# Mutating a minibinder against an antitoxin's toxin-binding domain protein

A tryptophan on one of the target's helices gives this site its most distinctive feature, a broad aromatic surface among small alanines and polar histidines. The target was an antitoxin Xre/MbcA/ParS-like toxin-binding domain-containing protein from Actinomycetes, possibly just one domain of it. No binder here was made or tested, and all structures and outcomes were computed.

Target sequence: MKDRIDLVVEGFRDGLDSLQGYLKELPQGDEYTTGFEAAHAALAPIAWSHAVGAKINTGEARKALGGVTRQALAKRVENGSLLGLPGRGTTYYPSWQFDFRRNEIRPAVKRLLRVFKSYDEYDPFMIASWMTEPNADLDQARPADLIENEEEVDQLIKVATATVRRWSS

Starting 75-residue binder: MSIVVTILLLKLPELQEAAREGGDPKELIKELKELKEEFEDALEKVDPDDKEDVSILKFGIRKTSVMIDDLEEEL

Co-folded model of the target and the binder:
């Protein structure tokens, strides 16, 4: 199987090849630096996605909740009913928190975040990472896939509690 | 996110997958300790006002530490 980096490079090369007639007409510049910076800009979202899974920005989160204000989102983060990840120019919100059909935050999110807030070194990226990884205590399921099922939430909370204890020791 | 932080963060998925697939714990601990040092060095040099980079570097340190502890329990 191809490495994920090889696939990104192949796609980027194909995109440039489709434009090569246009590119030949541009003024000469520091093409190496430009290419390096473009590759970095393409890879940063991939790095985010691998670390924390699917996420939406502040505007998308407002829409998902029926048009709430930025202040209302911030209040939910502050009071522990929503997890926010700081980014440049926006806050990102892991997607598993939202019931998009009901325009609400899943009630299980507050229960889950309460477990993690009980531990002194609270880190929202650690929570998001944990939610997106296959978990041996959940038969290799990802917590993010289980939180949408009400019957799985109690087990998810038990595993999260055990995890916090290991992180605290 | 800066170039340095992006590169370091991209090293994690490969080690996470190797740990899940039952890779050699001693070799994985060595690689994780090297990566943890890279996160720590980067955190020392980062612009403290770059809140995104600071947050991600702190995450990298914590994540590698937890993975190392888990692997050391297997020894």

The binder's first helix lay along target His40, Ala47 and His50. Its third helix ran past target Trp48, Phe125 and Met126 to Trp167, while binder Asp50, Glu52 and Asp53 gathered around target Arg88. Each variant was compared with the baseline, the best design up to that point. Mutations came in pairs, so explanations that single one out are inferences.

## Methionine 1 to phenylalanine, leucine 10 to tryptophan

Versus the baseline, this variant was predicted to be a much weaker binder. Binder Met1 had rested against target Ala44 and Trp48, its backbone hydrogen-bonded to His40, whereas phenylalanine found no lasting contact. Binder Trp10 kept leucine's partners and reached target Ile5, but binder Ser2 and Ile3 lost their backbone bonds to His40. The bulky rings may have unsettled the start of the helix.

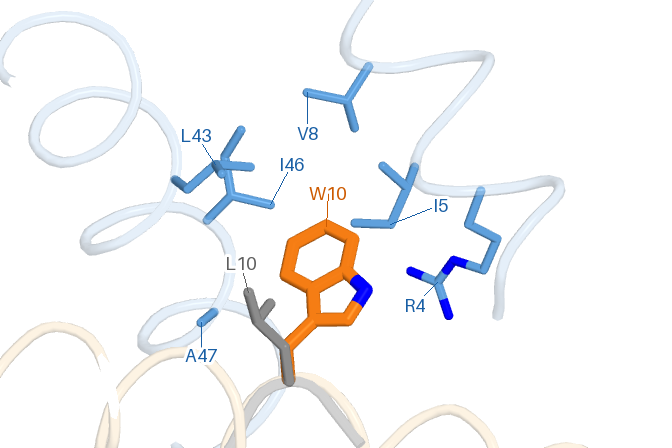
Leucine 10 to tryptophan near target Ile5, Ile46 and Ala47, with the old side chain gray, the new one orange and target residues blue. The close-ups each come from a single predicted structure, whose polar contacts are dashed; the text goes by what most predictions agree on, which may be fewer bonds.

## Threonine 6 to methionine, lysine 63 to histidine

Per the model, these mutations probably lowered affinity sharply. Binder Thr6 had hydrogen-bonded to target His40, and binder Lys63 had bonded to target Ser129 and formed a salt bridge with Glu133. Methionine lacks a hydroxyl, and histidine is shorter than lysine and mostly neutral. The variant could not be placed reliably on the target, however, so its contacts remained unknown.

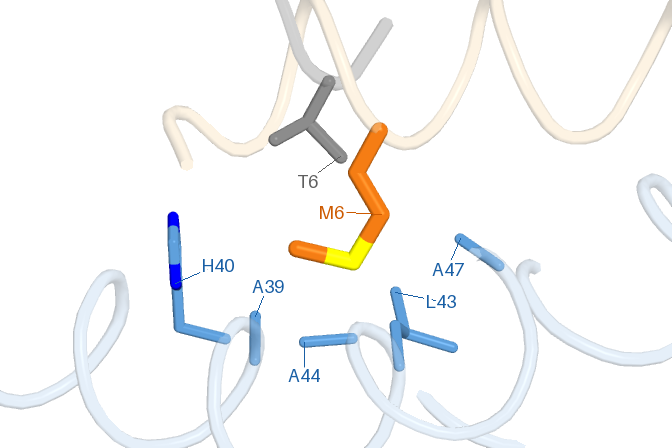
Threonine 6 to methionine, with target His40, Leu43 and Ala44.

## Methionine 1 to arginine, isoleucine 3 to asparagine

The binder bearing this pair was expected to engage the target less tightly than the baseline. Its Arg1 only grazed target Trp48 and Arg88, and its Asn3 met target Glu37 instead of Phe36 and His40. Binder Thr6 also lost its hydrogen bond to His40. Polar side chains plausibly made poorer partners for these aromatic rings.

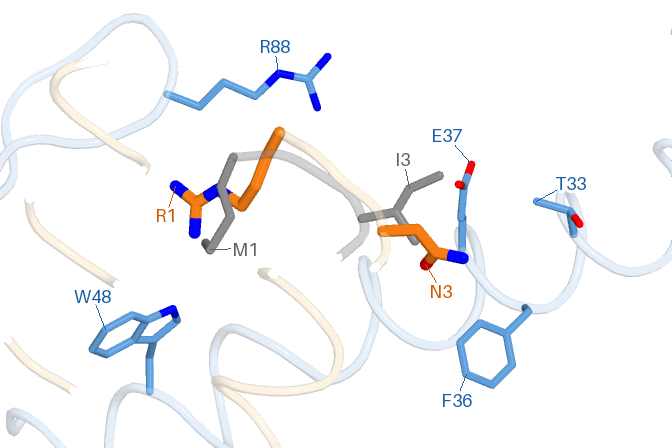
Methionine 1 to arginine and isoleucine 3 to asparagine near target Phe36, Glu37 and Trp48, with the old binder overlaid on the new pose.

## Serine 2 to glutamate, glutamate 52 to arginine

In this variant, the binder's modelled hold was far weaker. Binder Glu52 had hydrogen-bonded to the backbone of target Arg88, and arginine replaced that bond with a close approach of positive charges. Binder Glu2 gained a salt bridge to Arg88, but the first two binder residues let go of target His40. Repulsion and a displaced terminus could both have contributed.

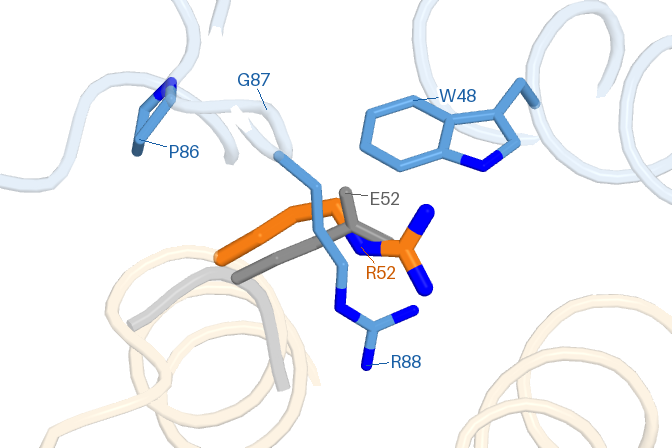
Glutamate 52 to arginine beside target Trp48, Gly87 and Arg88.

## Glutamate 17 to aspartate, aspartate 69 to lysine

When introduced together, these mutations improved predicted binding, and both entered the baseline. Binder Asp69 had made no stable contact, whereas lysine hydrogen-bonded to the backbone of target Arg166 and Ser169. Its long, amine-tipped side chain seemed suited to the exposed carbonyl oxygens where the target's last helix ended. Binder position 17 had no steady partner before or after.

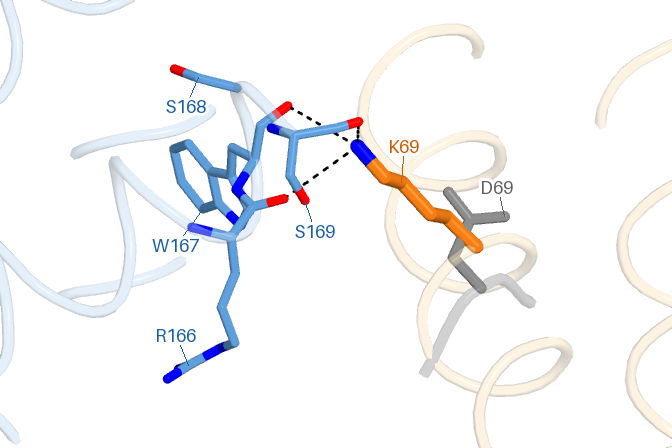
Aspartate 69 to lysine, with target Arg166 through Ser169.

## Arginine 20 to valine, lysine 69 to arginine

This mutant was predicted to bind far less avidly than the baseline. Binder Arg20 had leaned on target Pro134, which the shorter valine did not reach. Binder Arg69 kept the backbone bond to target Arg166 but lost that to Ser169. Preserving the charge did not preserve the bonding geometry, though either mutation could have caused the decline.

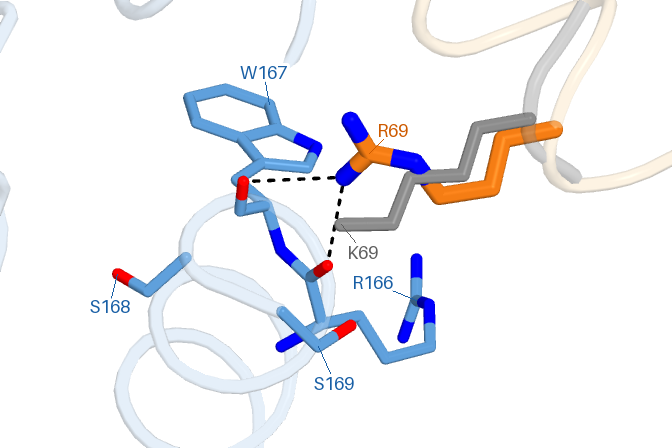
Lysine 69 to arginine beside target Arg166 and Ser169.

## Methionine 1 to alanine, isoleucine 3 to leucine

According to the model, this pair probably cut affinity substantially. Binder Ala1 retained the backbone bond to target His40 but gave up methionine's packing against Ala47 and Trp48. Binder Leu3 touched target Phe36 but no longer His40, and binder Ile56 parted from target Phe125. Both replacements were nonpolar, suggesting that length and branching mattered too.

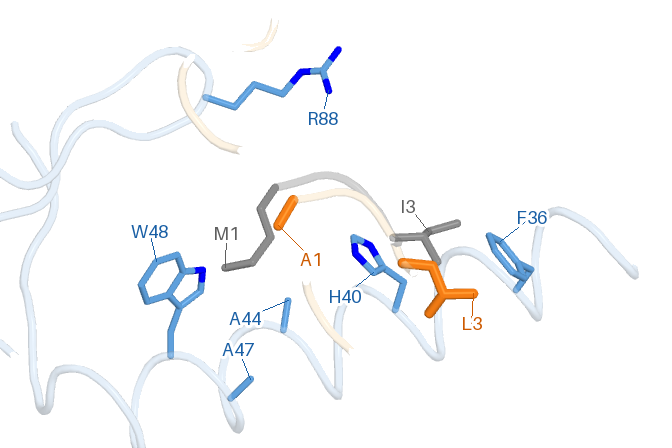
Methionine 1 to alanine and isoleucine 3 to leucine, with target Phe36, His40 and Trp48.

## Leucine 10 to phenylalanine, aspartate 50 to tyrosine

With these mutations, the modelled binder engaged the target much less tightly. Its Leu10 had nestled among target Leu43, Ile46 and Ala47, while the rigid phenylalanine ring met only Ala47. Tyrosine abolished the salt bridge from binder Asp50 to target Arg88, and the bridge from binder Asp53 vanished as well. Packing and charge pairing apparently suffered together.

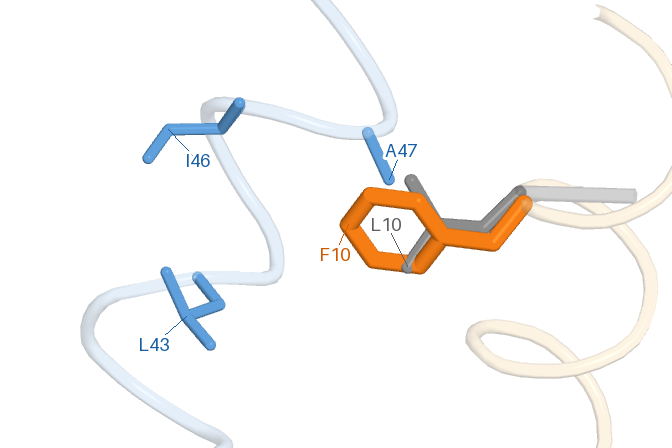
Leucine 10 to phenylalanine near target Leu43, Ile46 and Ala47.

## Proline 13 to leucine, glutamine 16 to asparagine

The binder's computed hold was stronger in this variant, which became the baseline. Binder Pro13 had touched only target His50, and leucine added Ala47 and Ala51. Replacing proline also restores a backbone amide hydrogen, which may have steadied the helix. Binder Asn16, though shorter than glutamine, preserved the hydrogen bond to target Glu133.

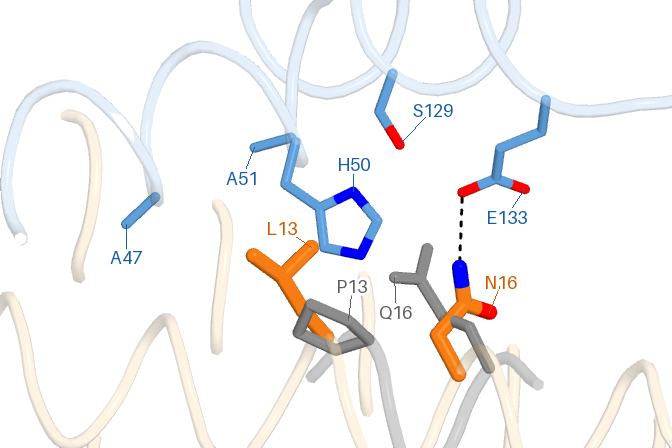
Proline 13 to leucine and glutamine 16 to asparagine, with target Ala47, His50, Ala51 and Glu133.

## Leucine 13 to asparagine, glutamate 74 to glutamine

Placed in this binder, the pair enhanced predicted binding and was carried forward. Binder Asn13 stayed against target His50 and Ala51 and hydrogen-bonded to the backbone of Ala47, which leucine's side chain cannot do. A small amide thus appeared to suit a spot that had looked nonpolar. Binder Asp17 also reached His50, and binder Lys63 bonded to target Ser129. Position 74 had no lasting contact in either form.

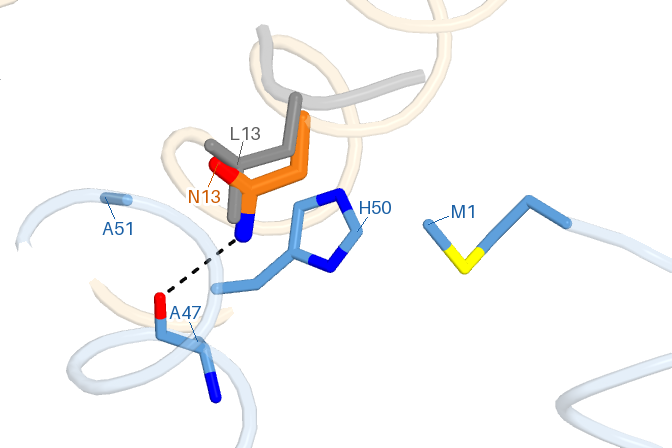
Leucine 13 to asparagine beside target Ala47, His50 and Ala51.

## Lysine 51 to tyrosine, serine 55 to asparagine

This mutant was expected to bind less avidly than the baseline. Binder Lys51 had brushed target Pro86, and tyrosine found no steady partner. Binder Asn55 kept serine's contact with target Phe125 but lost Pro86, while binder Glu52 slipped off target Trp48 and Gly87. The added bulk may have pushed this end of the helix away from the target's strand.

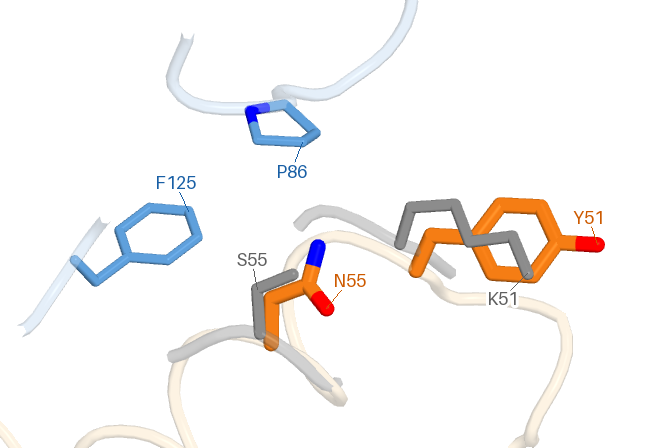
Serine 55 to asparagine and lysine 51 to tyrosine, with target Pro86 and Phe125.

## Asparagine 16 to serine, glutamate 52 to glutamine

Against the baseline, this variant was predicted to be about as good a binder, and it was not adopted. Binder Ser16 only skimmed target Glu133, where asparagine had made a hydrogen bond. Binder Gln52 lost glutamate's bonds to target Trp48 and Arg88 but still lay against Trp48 and Gly87, adding Pro86. Those hydrogen bonds seemed dispensable while the packing survived.

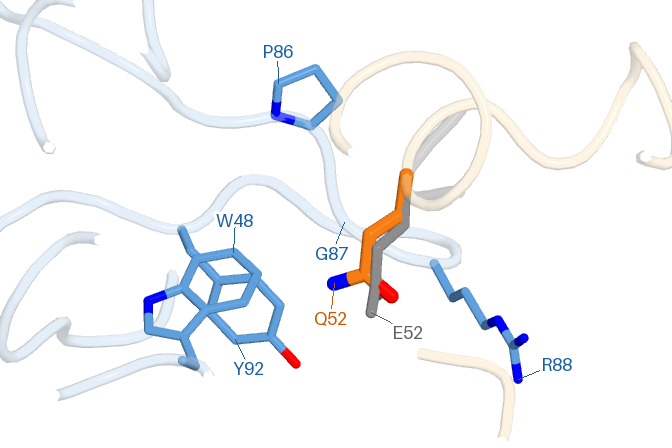
Glutamate 52 to glutamine near target Trp48, Pro86, Gly87 and Arg88.

## Aspartate 70 to glutamine, glutamate 73 to glycine

Per the model, these mutations probably left affinity about where it was, and the baseline stood. Binder Asp70 had formed a salt bridge with target Arg166, which binder Glu73 had grazed. Neither replacement kept a stable contact. Salt bridges at an interface's rim often contribute little because water competes for both charges, which may have applied here.

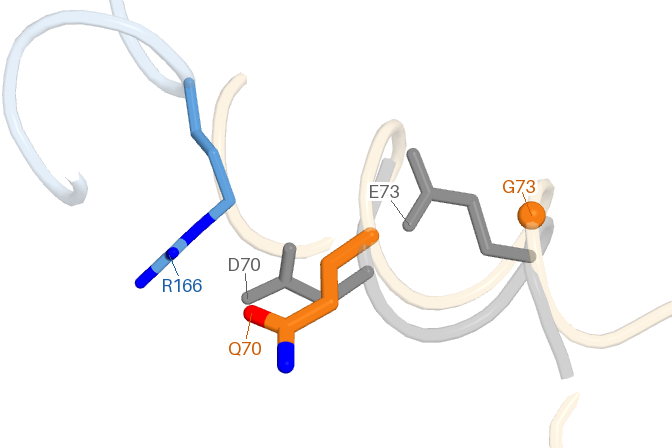
Aspartate 70 to glutamine and glutamate 73 to glycine beside target Arg166.

## Asparagine 13 to leucine, isoleucine 56 to methionine

The binder carrying this pair was computed to engage the target less tightly than the baseline. Restoring leucine removed the bond to the backbone of target Ala47, and binder Asp17 lost hold of target His50. Binder Met56 met target Trp48 and Phe125 as isoleucine had. This agreed with the earlier hint that position 13 preferred asparagine, although neither comparison isolated it.

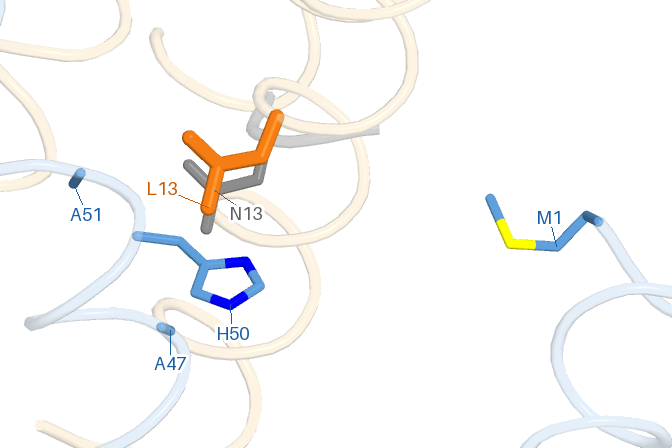
Asparagine 13 to leucine, with target Ala47, His50 and Ala51.

## Leucine 9 to methionine, glutamate 52 to leucine

Here the binder's predicted hold was weaker. Its Leu9 had sat against target Ala47 and Ala51, which the unbranched methionine scarcely reached. Binder Leu52 retained packing with target Trp48 and Gly87 but made no hydrogen bonds. Since the glutamine variant had shed the same bonds without evident cost, looser packing at position 9 or lost polarity at 52 seemed likelier causes.

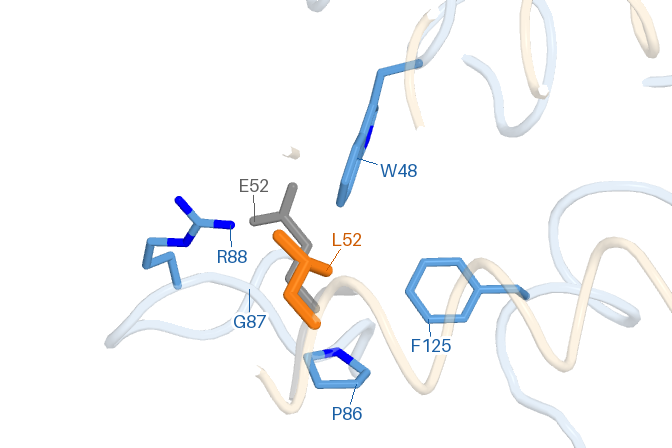
Glutamate 52 to leucine beside target Trp48, Gly87 and Arg88.

## Isoleucine 56 to glutamate, arginine 62 to histidine

Introducing these mutations had little effect on predicted binding, and they were not kept. Binder Glu56 held target Trp48 but lost Phe125. Binder His62 exchanged arginine's salt bridge to target Asp123 for hydrogen bonds to Glu121 and Asp123. Binder Met1 also lost its contacts, while the first helix gained others. The contacts did not clearly explain why so much change balanced out.

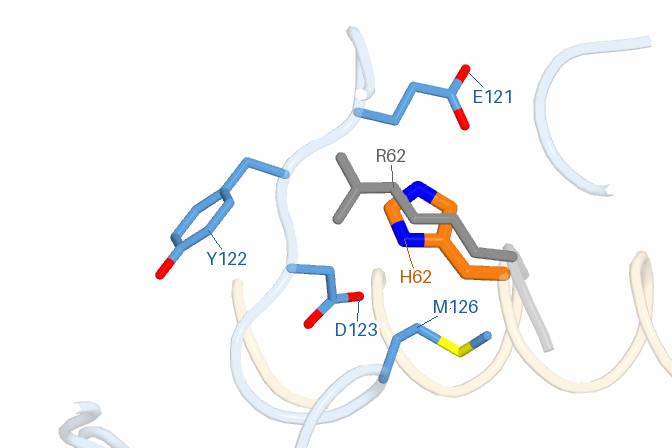
Arginine 62 to histidine near target Glu121, Asp123 and Met126.

## Threonine 6 to serine, arginine 62 to aspartate

This mutant was predicted to bind less avidly than the baseline. Binder Asp62 put a negative charge beside target Asp123, presumably turning attraction into repulsion. Binder Ser6 kept the hydrogen bond to target His40 but, lacking threonine's methyl group, stopped packing against His40 and Ala44. Either loss could have mattered.

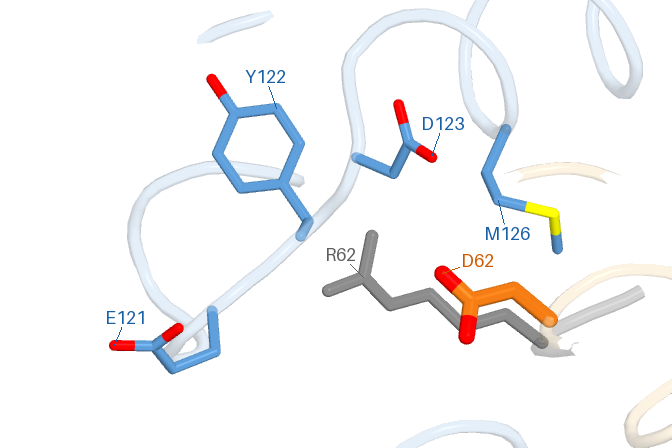
Arginine 62 to aspartate, with target Glu121, Asp123 and Met126.

## Glutamate 37 to glutamine, serine 55 to glycine

Versus the baseline, this variant was probably the stronger binder in the model, and both mutations were kept. Binder Ser55 had rested on target Pro86 and Phe125, while glycine merely brushed Phe125. Binder position 37, on the second helix, had no steady contact either way. Binder Arg62 lost packing with target Asp123 and gained a bond to the backbone of Trp167. The helix may have settled differently, but contacts at the mutated positions did not explain the gain.

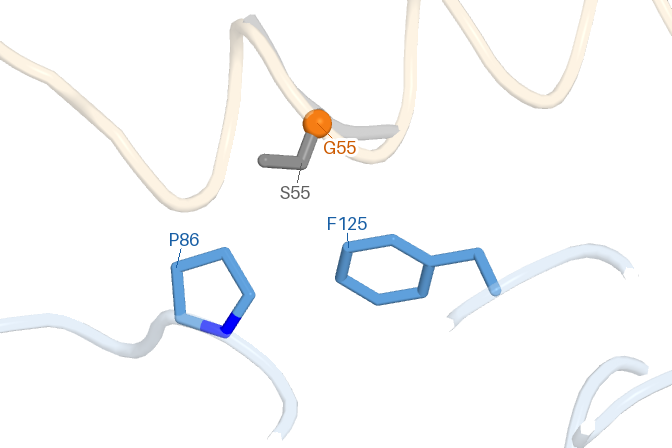
Serine 55 to glycine beside target Pro86 and Phe125.

## The resulting design

That variant was the best overall, with a confidently modelled interface and predicted binding far better than at the start. Its new residues were Asn13, Asn16, Asp17, Gln37, Gly55, Lys69 and Gln74.

Final sequence: MSIVVTILLLKLNELNDAAREGGDPKELIKELKELKQEFEDALEKVDPDDKEDVGILKFGIRKTSVMIKDLEEQL

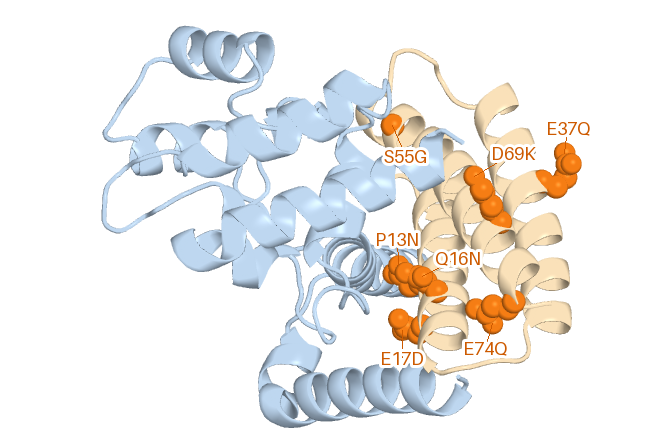
The whole final complex, with the target pale blue, the binder pale orange and side chains that differ from the start as orange spheres.

## What this target wants from a binder

Along the binder's N-terminus and first helix, the predictions favored closely fitting side chains of moderate size: Met1 by target Trp48, Ile3 on target Phe36, Thr6 bonding to target His40, and Leu9 and Leu10 over target Ala47. They also favored a small amide at position 13, able to reach the target's backbone. Variants with aromatic rings at binder position 10, or with Met1 replaced, fared worse.

Around the third helix, the favored design kept acidic residues at 50, 52 and 53 near target Arg88, with nonpolar Ile56 and Phe59 on target Phe125, although a variant with glutamate at 56 was tolerated. Position 55 was best kept small. Farther along, the predictions favored hydrogen-bond donors: Arg62 toward target Glu121, Lys63 toward target Ser129 and Glu133, and Lys69 toward the target's C-terminal backbone. They argued against placing like charges beside target Arg88 or Asp123, and showed little need for the binder's rim acids at 70 and 73.